Student: What kind of surface does this minibinder cover on its target, a JAB domain-containing protein from Acidiphilium?

The target sequence is MLTDAFFDQLSVCDNDSEILMKLIKMIDPSTDEGAFMQAVEGQFGGIMGLFGASYSKLVKNNAVGENLAILIKYMQIILIRTIKTKIKNKDLISNITQLYDYLLFKNYASQQEKIIIFLLNSKNFLLKEEIISTGTPNNVMFYPQTVIRHVIESSATSFILVHNHPSGDPSPSNDDVIQTRELQKVCKMLAINFHDHIIVGDTDTYSMRKNAILH

The starting binder, 66 residues long, is SLLQFLFNFMGAIAIYVQSGGNARVFIEALEYVIRYIEENDPDDEDGRIFTEFLRELVEEFERELQ

Tutor: A mostly helical, largely hydrophobic one. The binder's first helix lies against target residues such as Leu20, Leu23, Phe51 and Met75. Its second helix covers the target's N-terminal end around Phe7, and its third follows the target from Ile78 to Lys90. Structures and outcomes here are computed, not measured, with each change in binding reflecting how a prediction rates that variant's interface.

Student: Call the best design so far the template, with each step made from it. What happens with L6A/E45Q, in the first and third helices?

Tutor: It scores below the starting design, which remains the template. Binder Leu6 rests on target Phe51, Met75 and Leu79, and binder Glu45 forms a salt bridge with target Lys90. The variant has no reliable placement, so the lost bulk and lost charge are only possible causes.

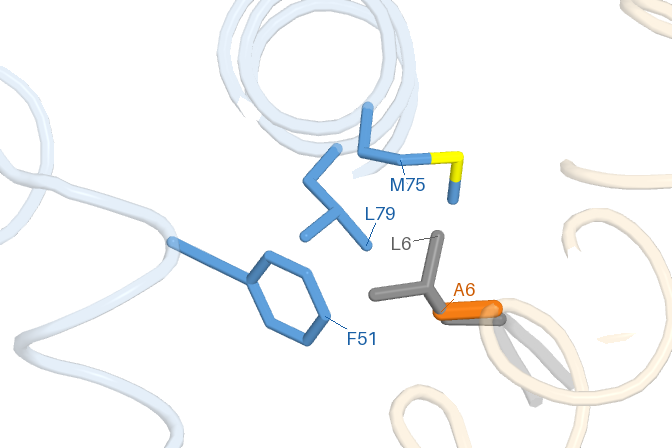
L6A beside target Phe51, Met75 and Leu79, with the old side chain gray, the new one orange and the target's residues blue. Here and below, any dashes link polar atoms that lie close in one sampled model; some don't hold up in repeat predictions, and the text doesn't count them.

Student: How about F7L/F9Y, both in the first helix?

Tutor: That pair scores above the start and becomes the template. Binder Leu7 keeps the phenylalanine's contacts with target Asp16, Ile19 and Leu20, though not Leu23, while binder Tyr9 stays on target Met75 and Ile78. Nearby, binder Leu3 gains target Met48, and binder Met10 gains target Ile24 and Ile27. The smaller leucine may let the helix settle better, although this step cannot separate the swaps.

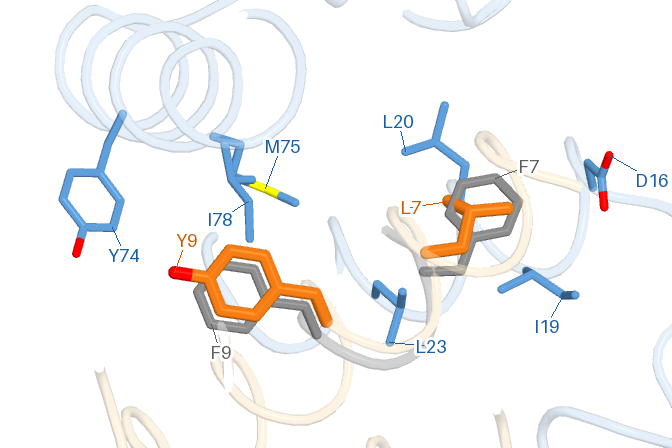
F7L/F9Y with target Asp16, Ile19, Leu20, Leu23, Met75 and Ile78.

Student: And L2I/Y32F, in the first and second helices?

Tutor: It scores below the template. Binder position 2 still touches target Leu79 and Thr82, and position 32 still touches target Thr3, Asp4 and Phe7. The branching changes in one and a hydroxyl leaves the other, but the contacts don't explain the drop.

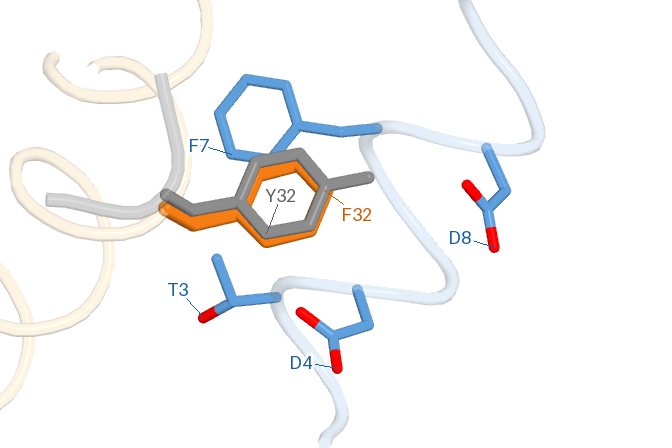
Y32F with target Thr3, Asp4, Phe7 and Asp8.

Student: What does Y32L/E45H/I49V do?

Tutor: It comes out about level, so the template stays. Binder Leu32 keeps target Thr3 and Asp4 but loses Phe7. In the binder's third helix, His45 trades target Lys86 and Lys90 for a hydrogen bond to Thr85, and the shorter Val49 keeps target Thr82 but lets go of Thr85. The new bond might offset the losses, or those contacts may matter little.

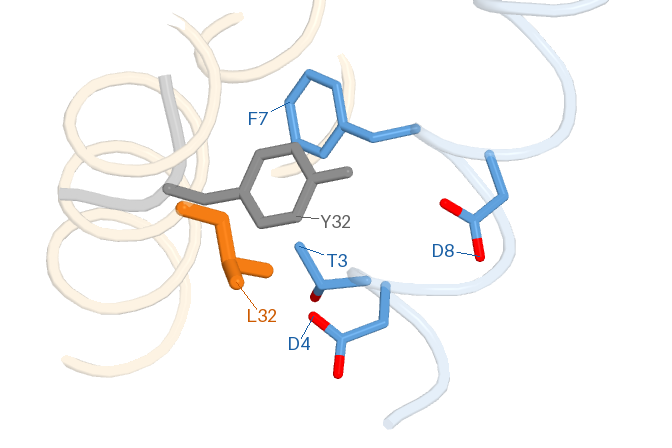
Y32L beside target Thr3, Asp4, Phe7 and Asp8.

Student: What about L3T/N8F/F53I?

Tutor: This scores above the template, and all three swaps are carried forward. In the binder's first helix, Asn8 only grazes target Phe7, whereas Phe8 lies against target Phe7, Leu10 and Ser11. Binder Thr3 retains target Asp16, Ile47 and Met48, and binder Ile53 retains target Ile78 and Arg81. Binder Leu7 also reaches target Leu23 and Phe51, though a few contacts elsewhere disappear. Covering a hydrophobic patch with a ring is a plausible benefit, but the credit belongs to the set.

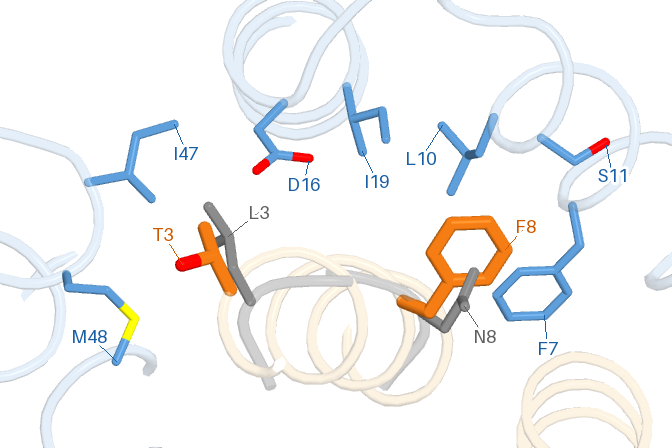
L3T/N8F with target Phe7, Leu10, Ser11, Asp16, Ile47 and Met48.

Student: How does Y9R/Y36A fare?

Tutor: It scores far below the template. Binder Tyr9 lies on target Met75 and Ile78, and binder Tyr36, in the second helix, meets target Ser11. The prediction cannot place the variant with confidence. Putting a charge against nonpolar side chains while removing another ring probably costs packing.

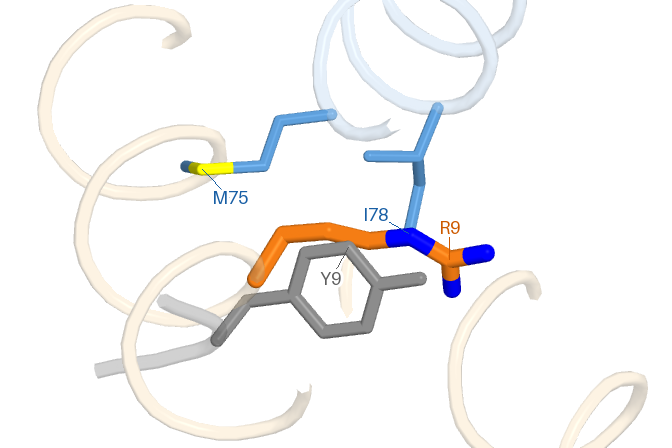
Y9R laid onto the earlier design's pose, beside target Met75 and Ile78.

Student: And I15A/V33G/E56A, one swap in each helix?

Tutor: That also lands far below the template. Binder Ile15 touches target Thr3, Phe6 and Phe7, binder Val33 shares that Phe7, and binder Glu56 pairs with target Arg81. No dependable pose emerges with these side chains cut back. Glycine also tends to destabilize helices, so the binder's fold could suffer along with its contacts.

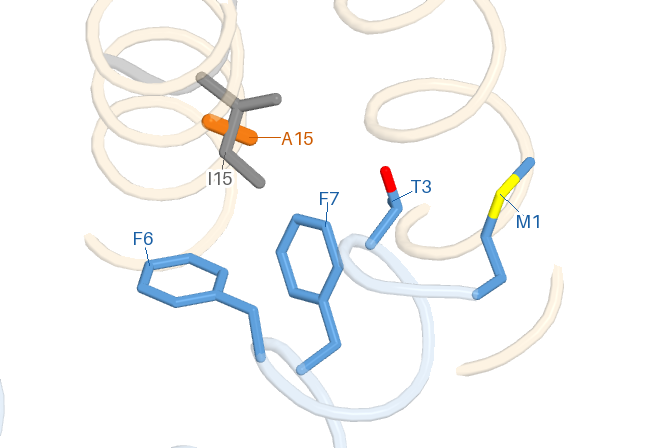
I15A with target Met1, Thr3, Phe6 and Phe7.

Student: What comes of L2V/E28K?

Tutor: The variant scores below the template. Binder Leu2 sits against target Met48 and Leu79, which the shorter valine hardly reaches. Binder position 28, in the second helix, only brushes target Thr3 with either charge. The lost packing is a reasonable suspect, though the charge reversal may contribute.

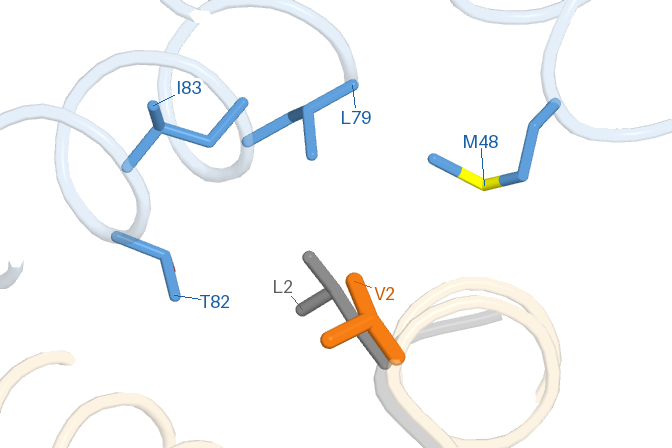
L2V with target Met48, Leu79, Thr82 and Ile83.

Student: What about M10E/Y32N?

Tutor: It falls far below the template. Binder Met10 nestles among target Leu20, Leu23, Ile27, Phe51, Leu71 and Met75. Binder Tyr32 leans on target Asp4 and Phe7 and hydrogen bonds to Asp8. The variant's pose is uncertain, but burying a carboxylate in such an oily site is likely to be expensive, and losing the tyrosine may add to the cost.

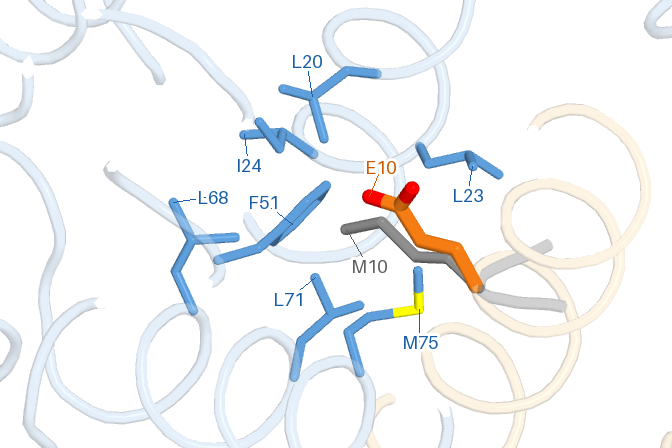
M10E among target Leu20, Leu23, Phe51, Leu71 and Met75.

Student: And Q4R alone, in the first helix?

Tutor: It scores above the template and replaces it. Binder Gln4 scarcely meets target Asp16 and Ile19, while Arg4 forms a salt bridge with the aspartate and rests against the isoleucine. Arginine seems to suit this spot because it offers a positive tip on a long, partly nonpolar stem. Elsewhere, binder Glu45 gains contact with target Lys86, and binder Ile15 loses target Phe7.

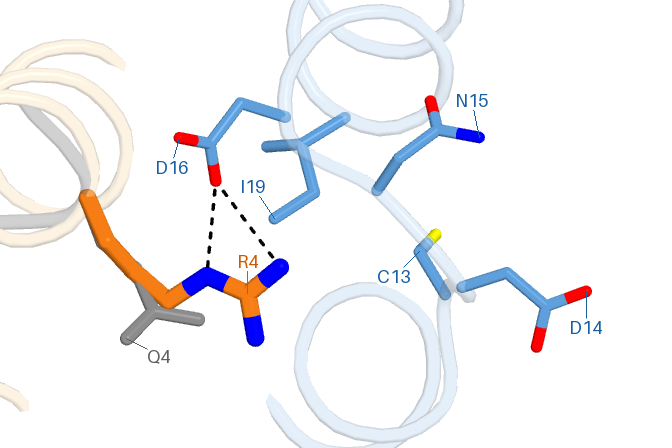
Q4R with target Cys13, Asp14, Asn15, Asp16 and Ile19.

Student: What does E45R do in the third helix?

Tutor: This swap scores below the new template. Binder Glu45 touches target Lys86 and pairs with Lys90, whereas arginine finds no lasting partner. Binder Phe50 picks up target Thr82, apparently without compensating. Since the earlier histidine variant loses the same bridge and stays level, repulsion from the lysines may matter more than the missing bridge.

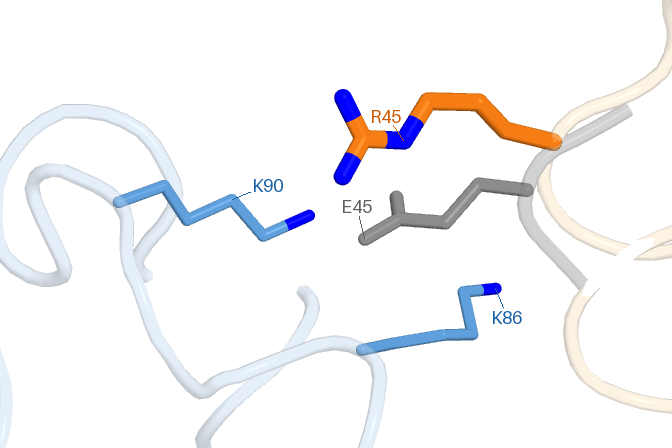
E45R beside target Lys86 and Lys90.

Student: How about R4S?

Tutor: Serine scores below arginine. The binder loses its salt bridge to target Asp16 and its contact with Ile19, keeping only a faint touch on the aspartate, although binder Leu2 gains target Met48. Together with the glutamine result, this suggests that position 4 benefits from reach and positive charge.

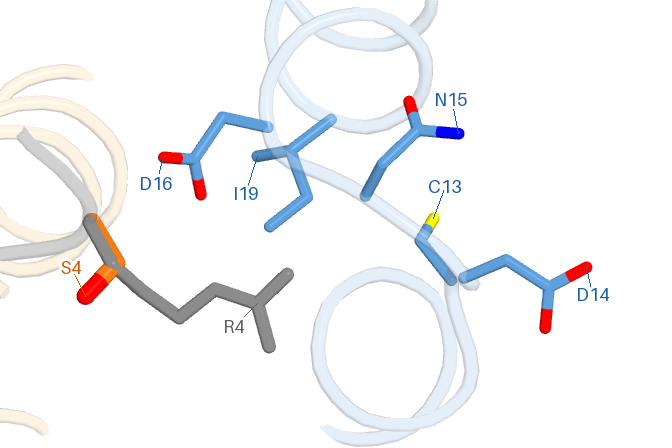
R4S with target Cys13, Asp14, Asn15, Asp16 and Ile19.

Student: What happens with L6V/L7F/G11D, all in the first helix?

Tutor: Together they score far below the template. Binder Val6 touches target Met75 in place of Met48, Phe51 and Leu79, and binder Phe7 lacks the leucine's contact with target Phe51. Where glycine makes little contact, binder Asp11 presses on target Met1, Phe6, Phe7 and Leu23 and hydrogen bonds to the Met1 backbone. Binder Arg4 also loses its salt bridge. New contacts need not help, as these put a charge in largely nonpolar surroundings, but any of the swaps could be responsible.

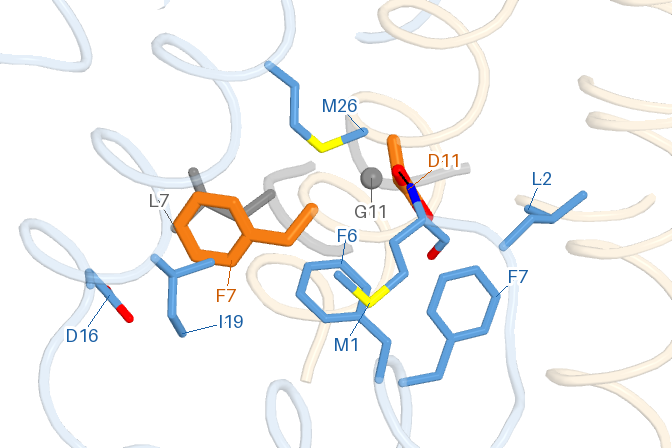
L7F/G11D with target Met1, Phe6, Phe7, Asp16 and Ile19.

Student: And L2Y/L7F/A29K?

Tutor: That step scores below the template, and the binder shifts on the target. Binder Tyr2 leaves target Leu79 to hydrogen bond with Thr82, and binder Lys29, in the second helix, meets target Leu2 where alanine meets target Phe7. Binder Phe7 again misses target Phe51, and binder Thr3 comes away from target Asp16, Ile47 and Met48. The larger side chains may be unseating the start of the first helix.

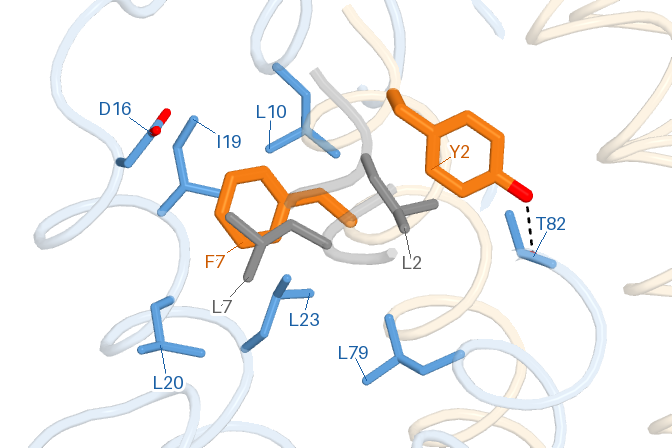
L2Y/L7F with target Asp16, Ile19, Leu20, Leu23, Leu79 and Thr82.

Student: What about L6F by itself?

Tutor: It scores roughly even with the template and is not kept. Binder Phe6 holds the leucine's contacts with target Met48, Phe51 and Leu79 and adds Thr82 and Ile83. Other contacts come and go, with binder Leu2 losing target Leu79, for example. There appears to be room for a ring, but no net benefit.

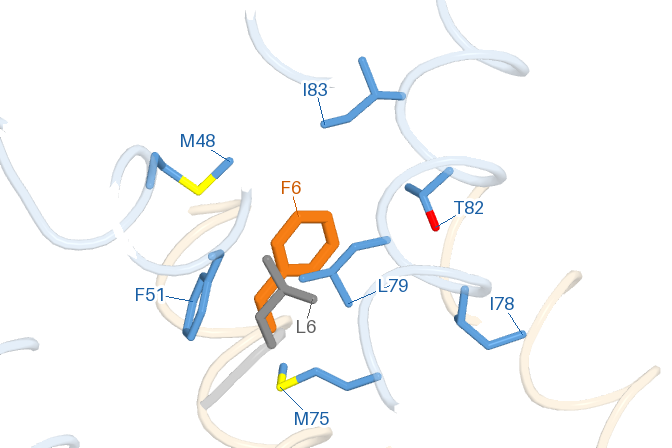
L6F among target Met48, Phe51, Leu79, Thr82 and Ile83.

Student: And L7F by itself?

Tutor: It scores far below the template. The ring keeps target Asp16, Ile19, Leu20 and Leu23 but loses Phe51, and binder Thr3 again loses target Asp16, Ile47 and Met48, despite gains farther along the helix. This isolates a preference for leucine at binder position 7, perhaps because phenylalanine props the helix's first turn away from the target. The milder drop with L2Y/L7F/A29K suggests that its cost depends on the accompanying residues.

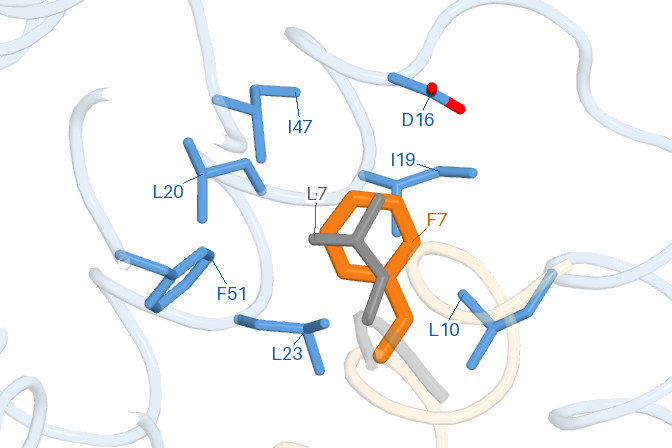
L7F with target Asp16, Ile19, Leu20, Leu23, Ile47 and Phe51.

Student: How does T3L/R4Q/F8Y compare?

Tutor: It comes in far below the template. Binder Leu3 touches the same target residues as threonine, but binder Gln4 gives up the bridge to target Asp16, and binder Tyr8 keeps target Phe7 while losing Leu10 and Ser11. Binder Leu7 also slips off target Leu23 and Phe51. Undoing Q4R probably explains part of the fall, and the added hydroxyl may fit poorly, though that swap is not isolated.

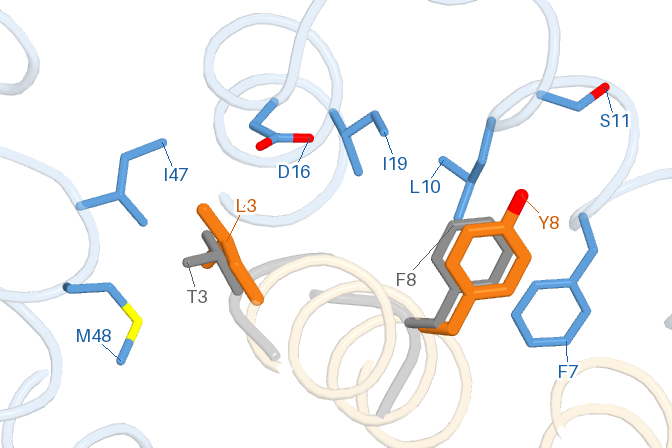
T3L/F8Y with target Phe7, Leu10, Ser11, Asp16, Ile47 and Met48.

Student: What does E28V do?

Tutor: It scores about the same, leaving the template unchanged. Binder Val28 settles against target Met1 and Thr3, which glutamate only skims, and binder Ile15 regains target Phe7. However, binder Arg35 loses a salt bridge with target Asp4, so the effects may cancel.

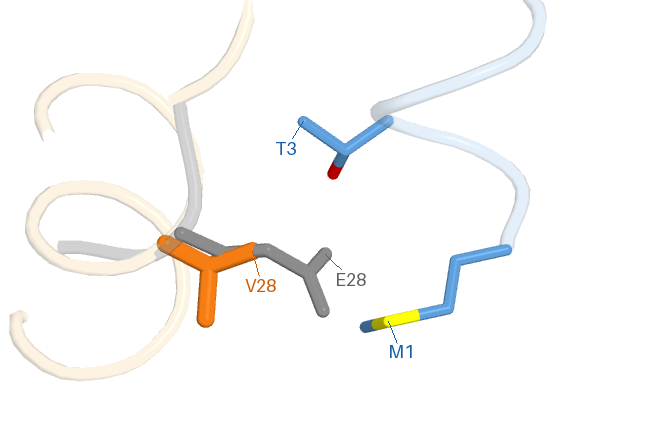
E28V beside target Met1 and Thr3.

Student: Which design is best overall?

Tutor: The template established by Q4R, which carries L3T/Q4R/F7L/N8F/F9Y/F53I. It scores far above the start, and its interface is predicted with confidence.

Its sequence is SLTRFLLFYMGAIAIYVQSGGNARVFIEALEYVIRYIEENDPDDEDGRIFTEILRELVEEFERELQ

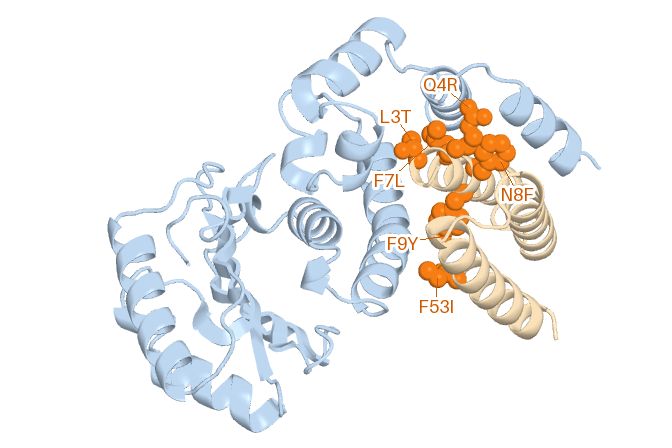
The whole final complex, with the target pale blue, the binder pale orange and the side chains that differ from the start as orange spheres.

Student: So what does this target want from a binder?

Tutor: The predictions favor a first helix with a closely fitted hydrophobic face. On the binder, that means leucine at position 7, leucine or phenylalanine at 6, and Met10 in the hollow around target Leu23 and Phe51. Binder Phe8 and Tyr9 cover neighboring nonpolar patches, though their support, like Met10's, comes from combined swaps. Arginine at binder position 4, beside target Asp16, is favored in its own right.

In the best design, binder Ile15, Tyr32 and Val33 cover the target's N-terminal helix. Binder Ile49, Phe50 and Ile53 lie around target Ile78 and Thr82, while binder Glu45, Asp46 and Glu56 offer negative charges to target Lys90, Lys86 and Arg81.

The clearest things to avoid in the binder are phenylalanine at 7, serine or glutamine at 4, and arginine at 45. With less certainty, the predictions also disfavor charges at 9, 10 or 11, replacing Leu2, and trimming the nonpolar side chains at 6, 15 or 33.